Designing a minibinder against a DUF1844 protein

The binder covers a helical face of a DUF1844 domain-containing protein from Actinomycetota. This surface mixes nonpolar side chains with several glutamates, other polar residues and an arginine. The binder is a 68-residue miniprotein that meets it with its second and third helices.

Target sequence: MDPKDIDLKAAFGADSPDSGTPDGPDPAEDIDPAQAEAMAQELSEARARLLEAPVADVVVNHAIGLYELAAIHLTASEPDFDQTRLAVDALKALVENLPGRLGEGEEMLGQALSSLQIAFVQRLAEVDGT

Starting binder: MSVEELIEKMFEEVDEDTAEFFKRFYKKYGSRTVAYFFLVYLIINGSSSPSSKRAERLLEELMKELAQ

Structure prediction before any mutation:
Amino acid sequence: MDPKDIDLKAAFGADSPDSGTPDGPDPAEDIDPAQAEAMAQELSEARARLLEAPVADVVVNHAIGLYELAAIHLTASEPDFDQTRLAVDALKALVENLPGRLGEGEEMLGQALSSLQIAFVQRLAEVDGT
Amino acid sequence: MSVEELIEKMFEEVDEDTAEFFKRFYKKYGSRTVAYFFLVYLIINGSSSPSSKRAERLLEELMKELAQ
Repeated sequence: MDPKDIDLKAAFGADSPDSGTPDGPDPAEDIDPAQAEAMAQELSEARARLLEAPVADVVVNHAIGLYELAAIHLTASEPDFDQTRLAVDALKALVENLPGRLGEGEEMLGQALSSLQIAFVQRLAEVDGT
Repeated sequence: MSVEELIEKMFEEVDEDTAEFFKRFYKKYGSRTVAYFFLVYLIINGSSSPSSKRAERLLEELMKELAQ
């Protein structure tokens, strides 16, 4: 598709689509105007919800998800140390590259990361020593 | 037993400083996060003490409740 056939300015630089669109076919679209408006509203509401929380808190919540993934794979009856290491390495990268930027979550995530690293070594030794 | 009751009983099985640390996370991030913190804690402190065994049994019950 030739980029000239797409009005990128209207797609990315304009406000939400105007519901008062002039009478005339738009051959690029088969979407009911009411459905398009509902989709735009859902997107706007989702965007507003994300803007209500500080980004640092959102990042901390995602990092907690990485911690949980590591813990799940480490504590399974048959541990998956490769998957655990990937999740631990992801958490480590996140925490170590954002010093002073995660607020109250920074101390918690640092301690959680340290505990995971200790538990990883101990769990690995436990499996080897059986 | 409810998730909240299980977590409160598990706080009784660790030292006071550890319990205070976990309580801050519980208030902000919820029971699933704290359950995984306890799981990792038990690996690190893998003691056969009566307190550790009680905490392990409570955690097993909690994980069953959270798996639903």

All structures and binding outcomes described here come from computation, and none has been measured in an experiment. Each step makes one or two replacements in the working design, meaning the best binder so far, and is judged against that design.

1. Lys28 to Ile is predicted to be tolerated, with binding about unchanged. In the binder's second helix, Lys28 forms a salt bridge with target Glu104, whereas Ile finds no lasting partner. Binder Val40 also loses contact with target Leu116. The salt bridge seems to add little here, perhaps because water competes for both charges. The starting binder remains the working design.

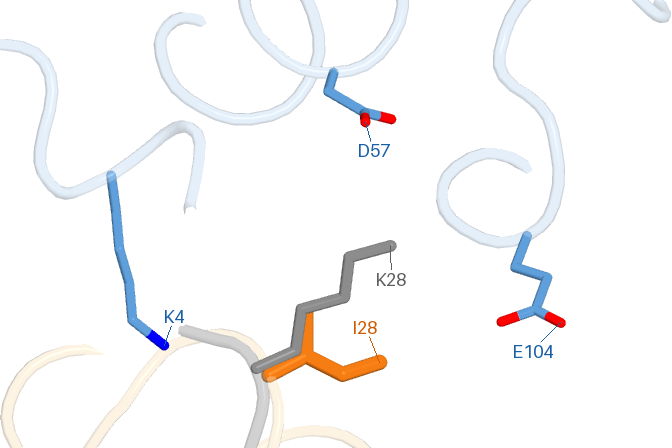
Lys28 to Ile near target Asp57 and Glu104, with the old side chain gray, the new one orange and target residues blue. Throughout, dashed lines are the polar contacts of just the one model drawn; only those that persist from model to model count as bonds in the text.

2. Tyr36 to Arg is predicted to leave binding much as it is. From the third helix, Tyr36 lies against target Tyr67, Glu68, Ala71 and Ile72, and Arg keeps only Glu68. The binder shifts, giving up the Lys28 salt bridge while its Phe25 reaches target Glu104 and its Tyr29 hydrogen-bonds to the backbone of target Gly105. Gains and losses may roughly cancel, and Tyr36 stays.

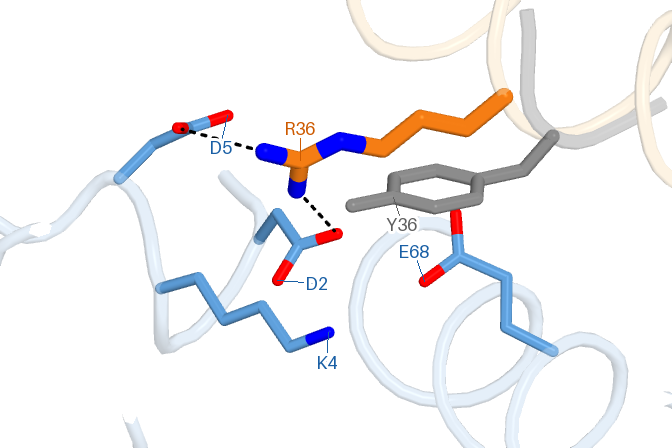
Tyr36 to Arg near target Lys4 and Glu68, with the old binder laid onto the new pose.

3. Phe37 to Met is predicted to strengthen binding greatly. The third-helix ring touches target Tyr67, Met108 and Ala112, while Met touches only Tyr67. Elsewhere, however, binder Arg24 gains target Met108, Phe25 gains target Ile64 and Ile43 gains target Arg123, although Tyr29 and Arg32 each lose a packing contact. A slim, flexible side chain plausibly lets both helices settle where a rigid ring holds them off. Met37 enters the working design.

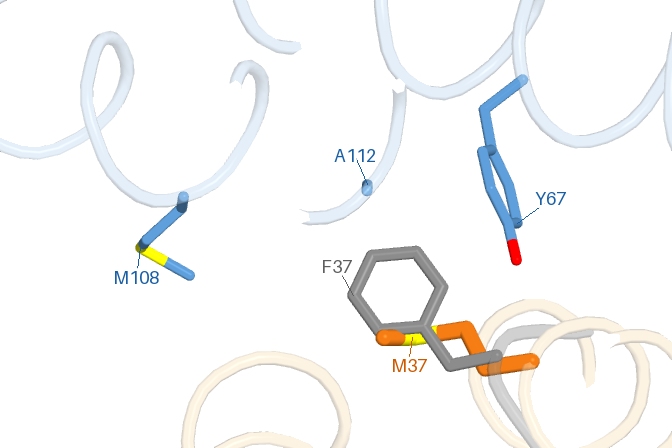
Phe37 to Met beside target Tyr67, Met108 and Ala112.

4. Phe25 to Arg together with Tyr36 to Phe is predicted to bind far worse. Phe25, in the second helix, spans target Ile64 and Met108. Arg keeps Met108 and hydrogen-bonds to target Gln111 but leaves Ile64, and binder Arg24 loses its hold on target Glu107 and Met108. Phe36 retains target Ala71 and Ile72 and adds Glu68. A charge on a nonpolar patch is the likelier problem, but this step cannot separate the two replacements. Neither is kept.

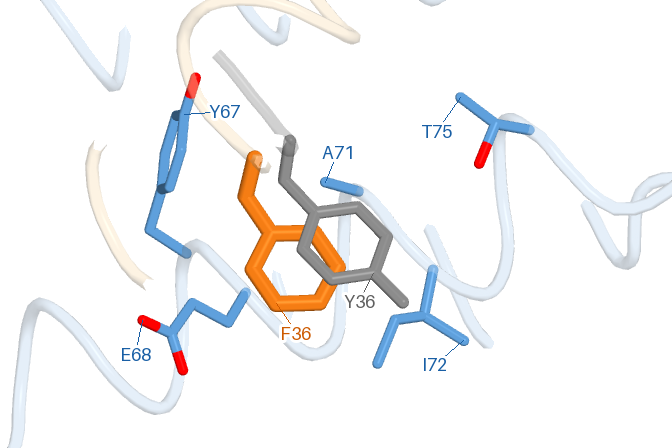
Tyr36 to Phe among target Tyr67, Glu68, Ala71 and Ile72.

5. Ile43 to Lys is expected to give a much weaker binder. Near the end of the third helix, Ile43 rests on target Leu74, Ala119 and Arg123. Lys trades that packing for target Thr75 and brings its positive charge close to Arg123. Lost nonpolar contact and charge repulsion probably both contribute, so Ile43 stays.

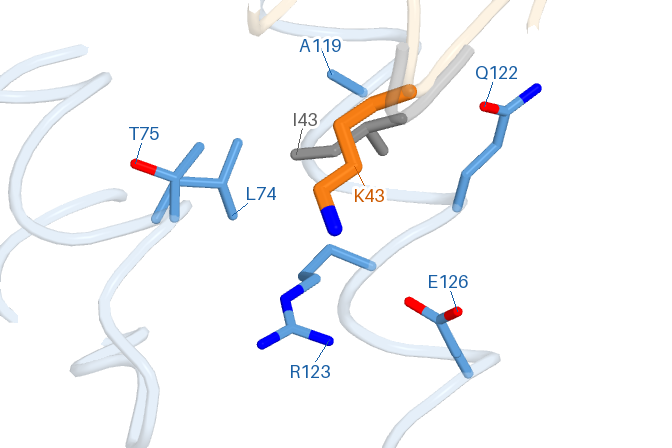
Ile43 to Lys near target Leu74, Thr75, Ala119 and Arg123.

6. Phe21 to Trp is predicted to weaken binding. The larger ring, on the second helix, keeps the contacts with target Met108 and Gln111 and adds Glu107. Nothing in these contacts explains the decline, though the extra bulk may fit awkwardly. The replacement is dropped.

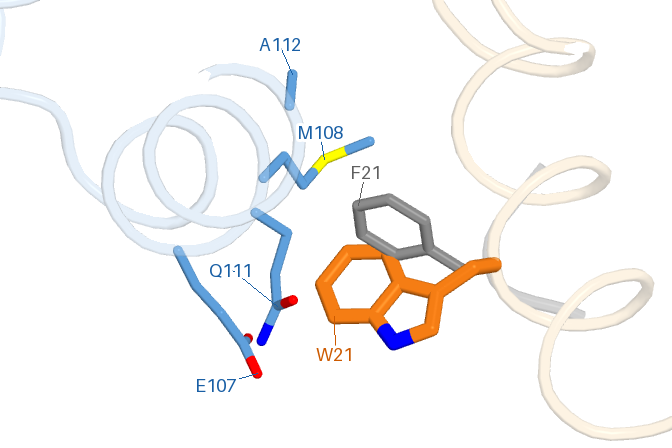
Phe21 to Trp beside target Glu107, Met108 and Gln111.

7. Ile44 to Gln is predicted to be harmful. Ile44, on the third helix, covers target Ser115, Ile118 and Ala119. Gln adds a hydrogen bond to Ser115 but loses Ala119, and neighbouring binder Ile43 slips off target Leu74. An amide must shed water to enter an interface, and the new bond apparently does not repay that cost and the lost packing. Ile44 is retained.

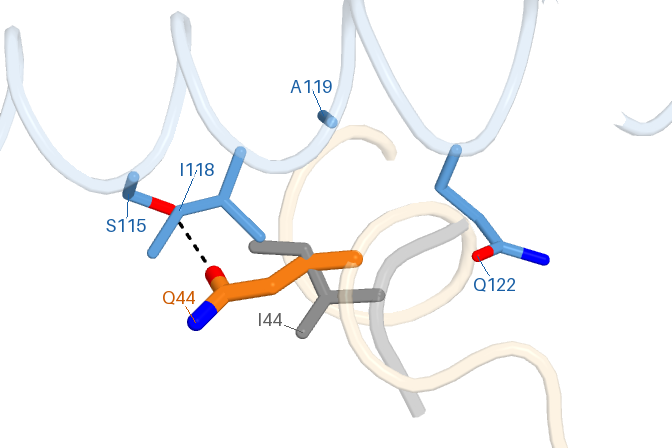
Ile44 to Gln next to target Ser115, Ile118 and Ala119.

8. Met37 to Trp is predicted to be severely damaging. Met lies against target Tyr67, but with Trp the complex cannot be modelled reliably, so there are no new contacts to interpret. Together with step 3, this suggests that the site has too little room for a bulky ring. The working design keeps Met37.

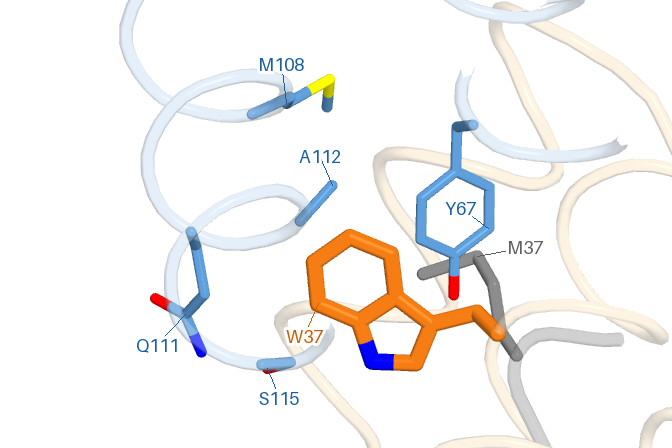
Met37 to Trp near target Tyr67, Met108, Ala112 and Ser115.

9. With Phe25 to Leu, the design is predicted to bind much worse. Leu still reaches target Met108 but no longer Ile64, and the binder moves. Its Tyr29 and Met37 pick up Met108, while its Phe21 and Arg24 lose that residue and the Arg24 salt bridge to target Glu107 breaks. Being nonpolar is apparently not enough here, and the ring's breadth may be what spans the two target helices. Phe25 stays.

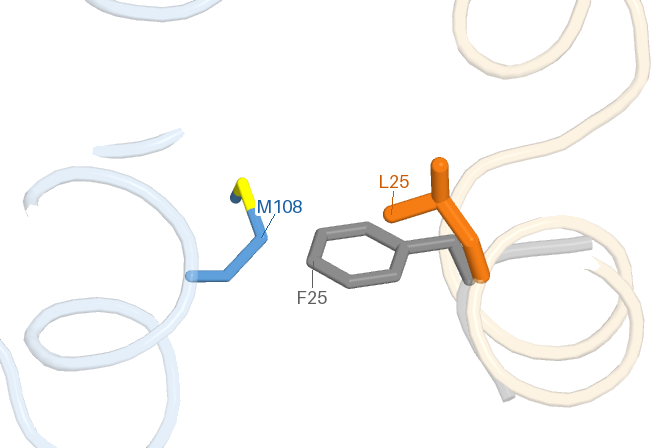
Phe25 to Leu beside target Met108, with the old binder laid onto the new pose.

10. Lys28 to Arg combined with Tyr36 to Arg is predicted to weaken binding sharply. Arg28 keeps the salt bridge to target Glu104 and adds one to Asp57. Arg36 leaves target Ala71 and Ile72 for Phe12, Ile64, a hydrogen bond to Asn61 and a salt bridge to Glu68. These look attractive, but the binder shifts, its Phe25 and Tyr29 both come off Ile64, and its Arg32 loses the salt bridge to Glu68. The new polar contacts may come at the expense of better packing. The pair is discarded, with neither replacement singled out.

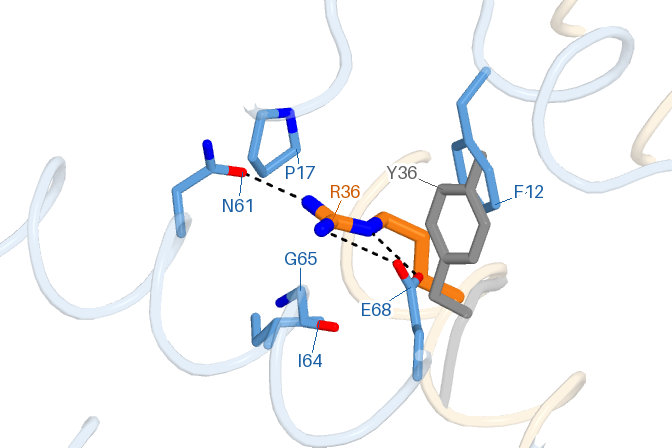
Tyr36 to Arg near target Phe12, Asn61, Ile64 and Glu68, with the old binder laid onto the new pose.

11. Lys28 to Glu with Ile43 to Arg is expected to make a far weaker binder. Glu28 cannot pair with target Glu104 and only grazes Met108. Arg43 loses target Leu74 and Ala119 and sits against the like-charged Arg123. This echoes step 5, although the share due to each replacement is unknown. The working design is unchanged.

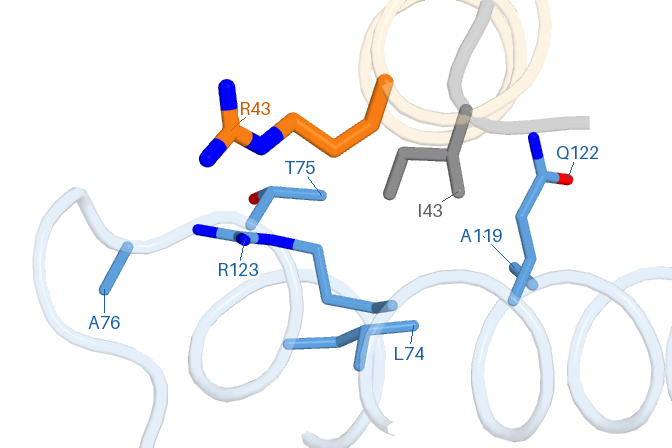
Ile43 to Arg near target Leu74, Ala119 and Arg123.

12. Tyr36 to Trp is predicted to bind worse. Trp holds target Ala71 and Ile72 and adds Glu68, but farther along the same helix binder Ile43 loses target Leu74 and Arg123. The bigger ring may pry that end of the helix away, so a local gain can carry a distant cost. Tyr36 remains.

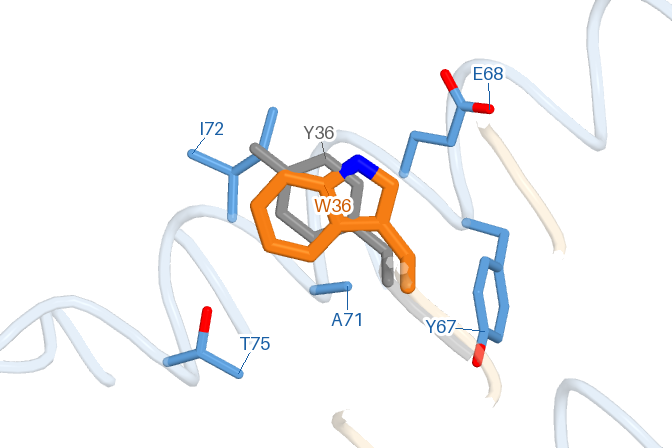
Tyr36 to Trp beside target Glu68, Ala71 and Ile72.

13. Ile43 to Pro is predicted to be very harmful. The packing on target Leu74, Ala119 and Arg123 gives way to a faint touch on Gln122. Proline has little reach and lacks the backbone NH that a helix uses for hydrogen bonding. Since it is uncharged, the result suggests that losing the Ile packing matters even without repulsion, though helix distortion could also contribute. It is not adopted.

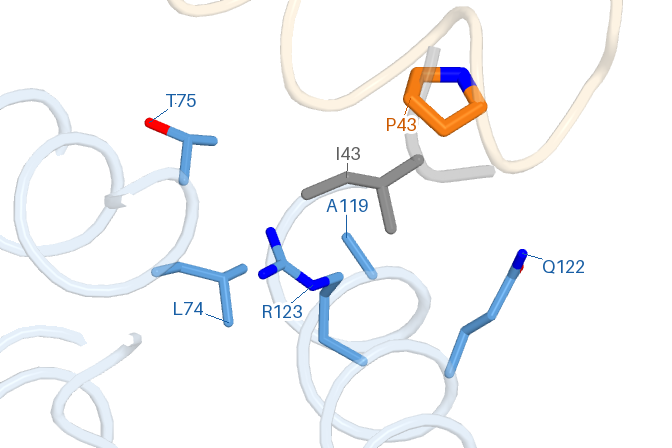
Ile43 to Pro near target Leu74, Ala119, Gln122 and Arg123.

14. For Tyr29 to Asp, the prediction is much weaker binding. Tyr29, late in the second helix, covers target Val60 and Ile64, and the short Asp reaches only Ile64. Binder Lys28 moves onto those two residues and abandons its salt bridge to target Glu104. A carboxylate is probably a poor substitute for a ring on this oily patch, and the working design keeps Tyr29.

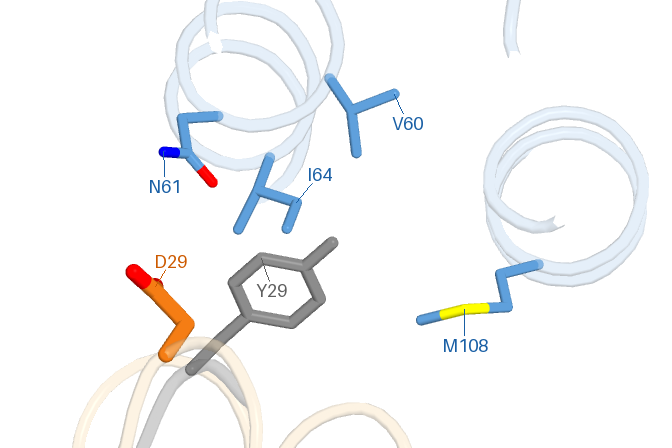
Tyr29 to Asp beside target Val60 and Ile64.

15. Phe25 to Lys is predicted to do great damage to binding. Where Phe bridges target Ile64 and Met108, Lys yields no trustworthy model of the complex. Alongside the Leu and Arg variants, this points to a need for a broad nonpolar side chain. Phe25 is kept.

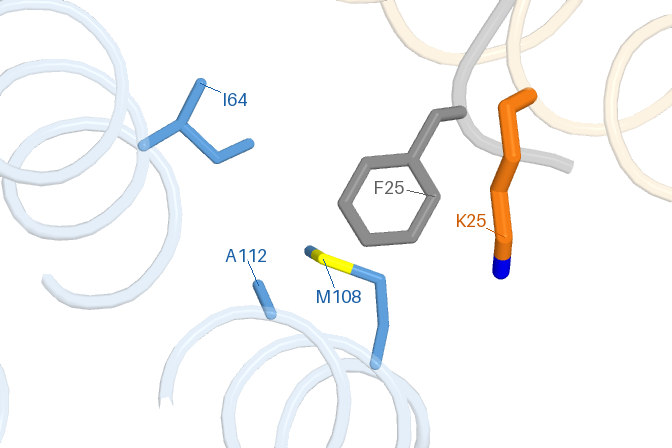
Phe25 to Lys near target Ile64, Met108 and Ala112.

16. Tyr29 to Phe is predicted to strengthen binding. The ring still covers target Val60 and Ile64, and binder Phe25 now also reaches target Ala112. Only a hydroxyl is removed, and it has no hydrogen bond to the target in the working design. Shedding it may let the ring sit more comfortably on the nonpolar surface. Phe29 is carried forward.

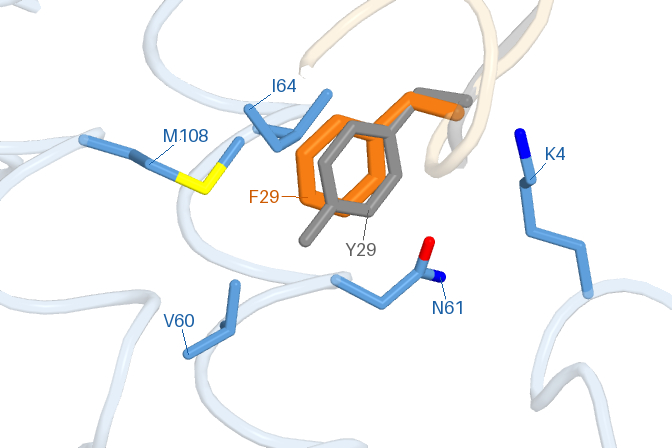
Tyr29 to Phe beside target Val60, Ile64 and Met108.

17. Phe21 to Ile paired with Ala55 to Leu is predicted to be advantageous. Phe21 lies on target Met108 and Gln111, whereas Ile merely brushes Gln111, and binder Phe29 gains Met108. Position 55, in the binder's fourth helix, has no persistent target contact as either Ala or Leu. Less bulk at 21 would fit the Trp result in step 6, but Leu55 might act through the binder's own fold, so neither can be credited alone. Both join the working design.

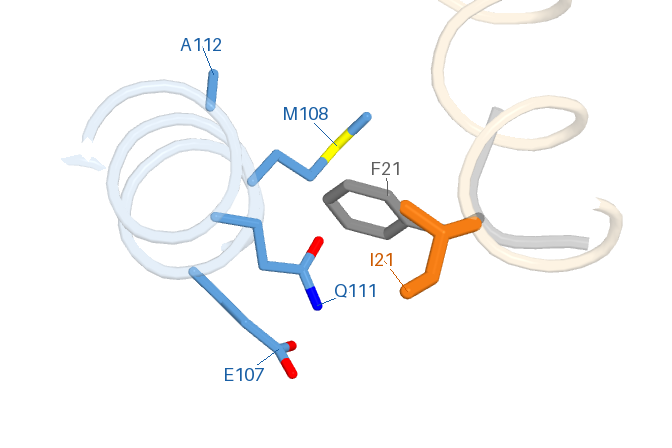
Phe21 to Ile near target Glu107, Met108 and Gln111.

18. Phe29 to Ile with Arg32 to His is expected to produce a much weaker binder. Phe29 covers target Val60, Ile64 and Met108, of which Ile keeps only Ile64. On the third helix, the Arg32 salt bridge to target Glu68 becomes a hydrogen bond from His. Binder Phe25 also loses Ile64, and binder Arg24 loses target Glu104 and Met108. Reduced coverage and the lost charge pair could each be responsible, and both replacements are rejected.

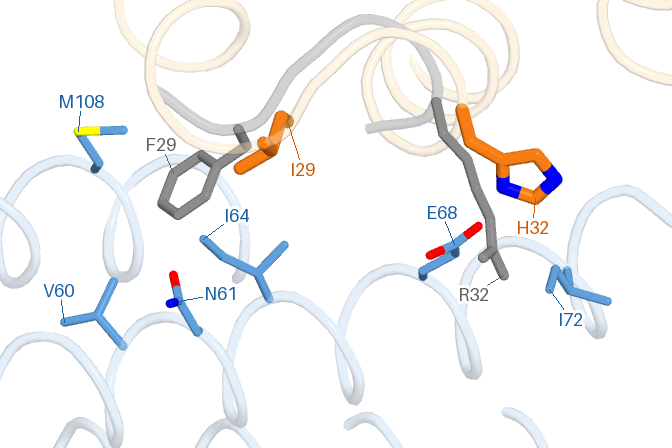
Phe29 to Ile and Arg32 to His near target Val60, Ile64, Glu68 and Met108.

19. Lys28 to Arg, made alone, is predicted to weaken binding drastically. In the working design Lys28 rests on target Met108, and the Arg variant has no dependable bound structure. The contacts therefore cannot explain why so conservative a replacement fares so poorly, particularly as Ile is tolerated in the starting binder. Lys28 stays.

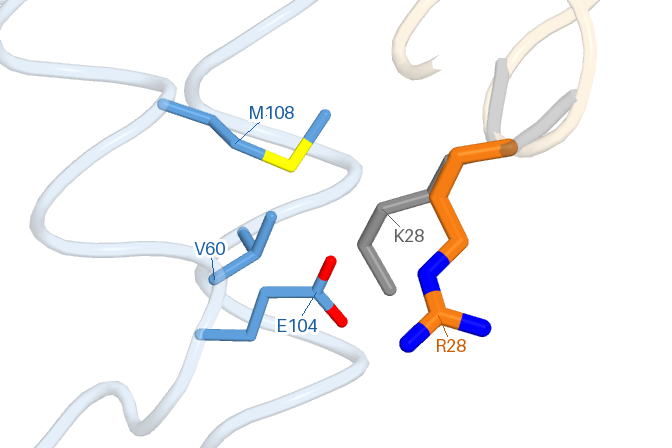
Lys28 to Arg near target Val60, Glu104 and Met108, with the variant laid onto the earlier design's pose.

The best design overall is the one from step 17, carrying Phe21 to Ile, Tyr29 to Phe, Phe37 to Met and Ala55 to Leu. It is predicted to bind far better than the starting binder, and its interface is modelled with confidence.

Final binder: MSVEELIEKMFEEVDEDTAEIFKRFYKKFGSRTVAYMFLVYLIINGSSSPSSKRLERLLEELMKELAQ

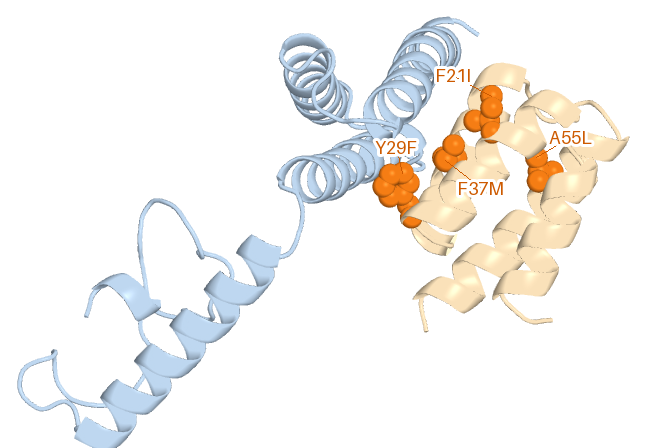
The whole final complex, with the target pale blue, the binder pale orange and the side chains that differ from the start as orange spheres.

The predictions favor a binder that covers two largely nonpolar areas of this target. On the first, formed by target Val60, Ile64, Met108 and Ala112, they favor Phe at binder positions 25 and 29. On the second, around target Leu74, Ile118 and Ala119, they favor Ile at 43 and 44. Between these areas, position 37 does best with flexible Met against target Tyr67, and Tyr36 over target Ala71 and Ile72 is not bettered. Ile21 is favored in company with Leu55.

In the final model, binder Arg24 pairs with target Glu104 and Glu107, and binder Arg32 and Thr33 engage target Glu68, though none of these is tested alone. The predictions argue against rings at 37, Trp at 21 or 36, Arg at 28, smaller or charged side chains at 25 and 29, Gln at 44, and proline or a positive charge at 43 beside target Arg123. Added hydrogen bonds and salt bridges bring no predicted gain here when they displace nonpolar packing.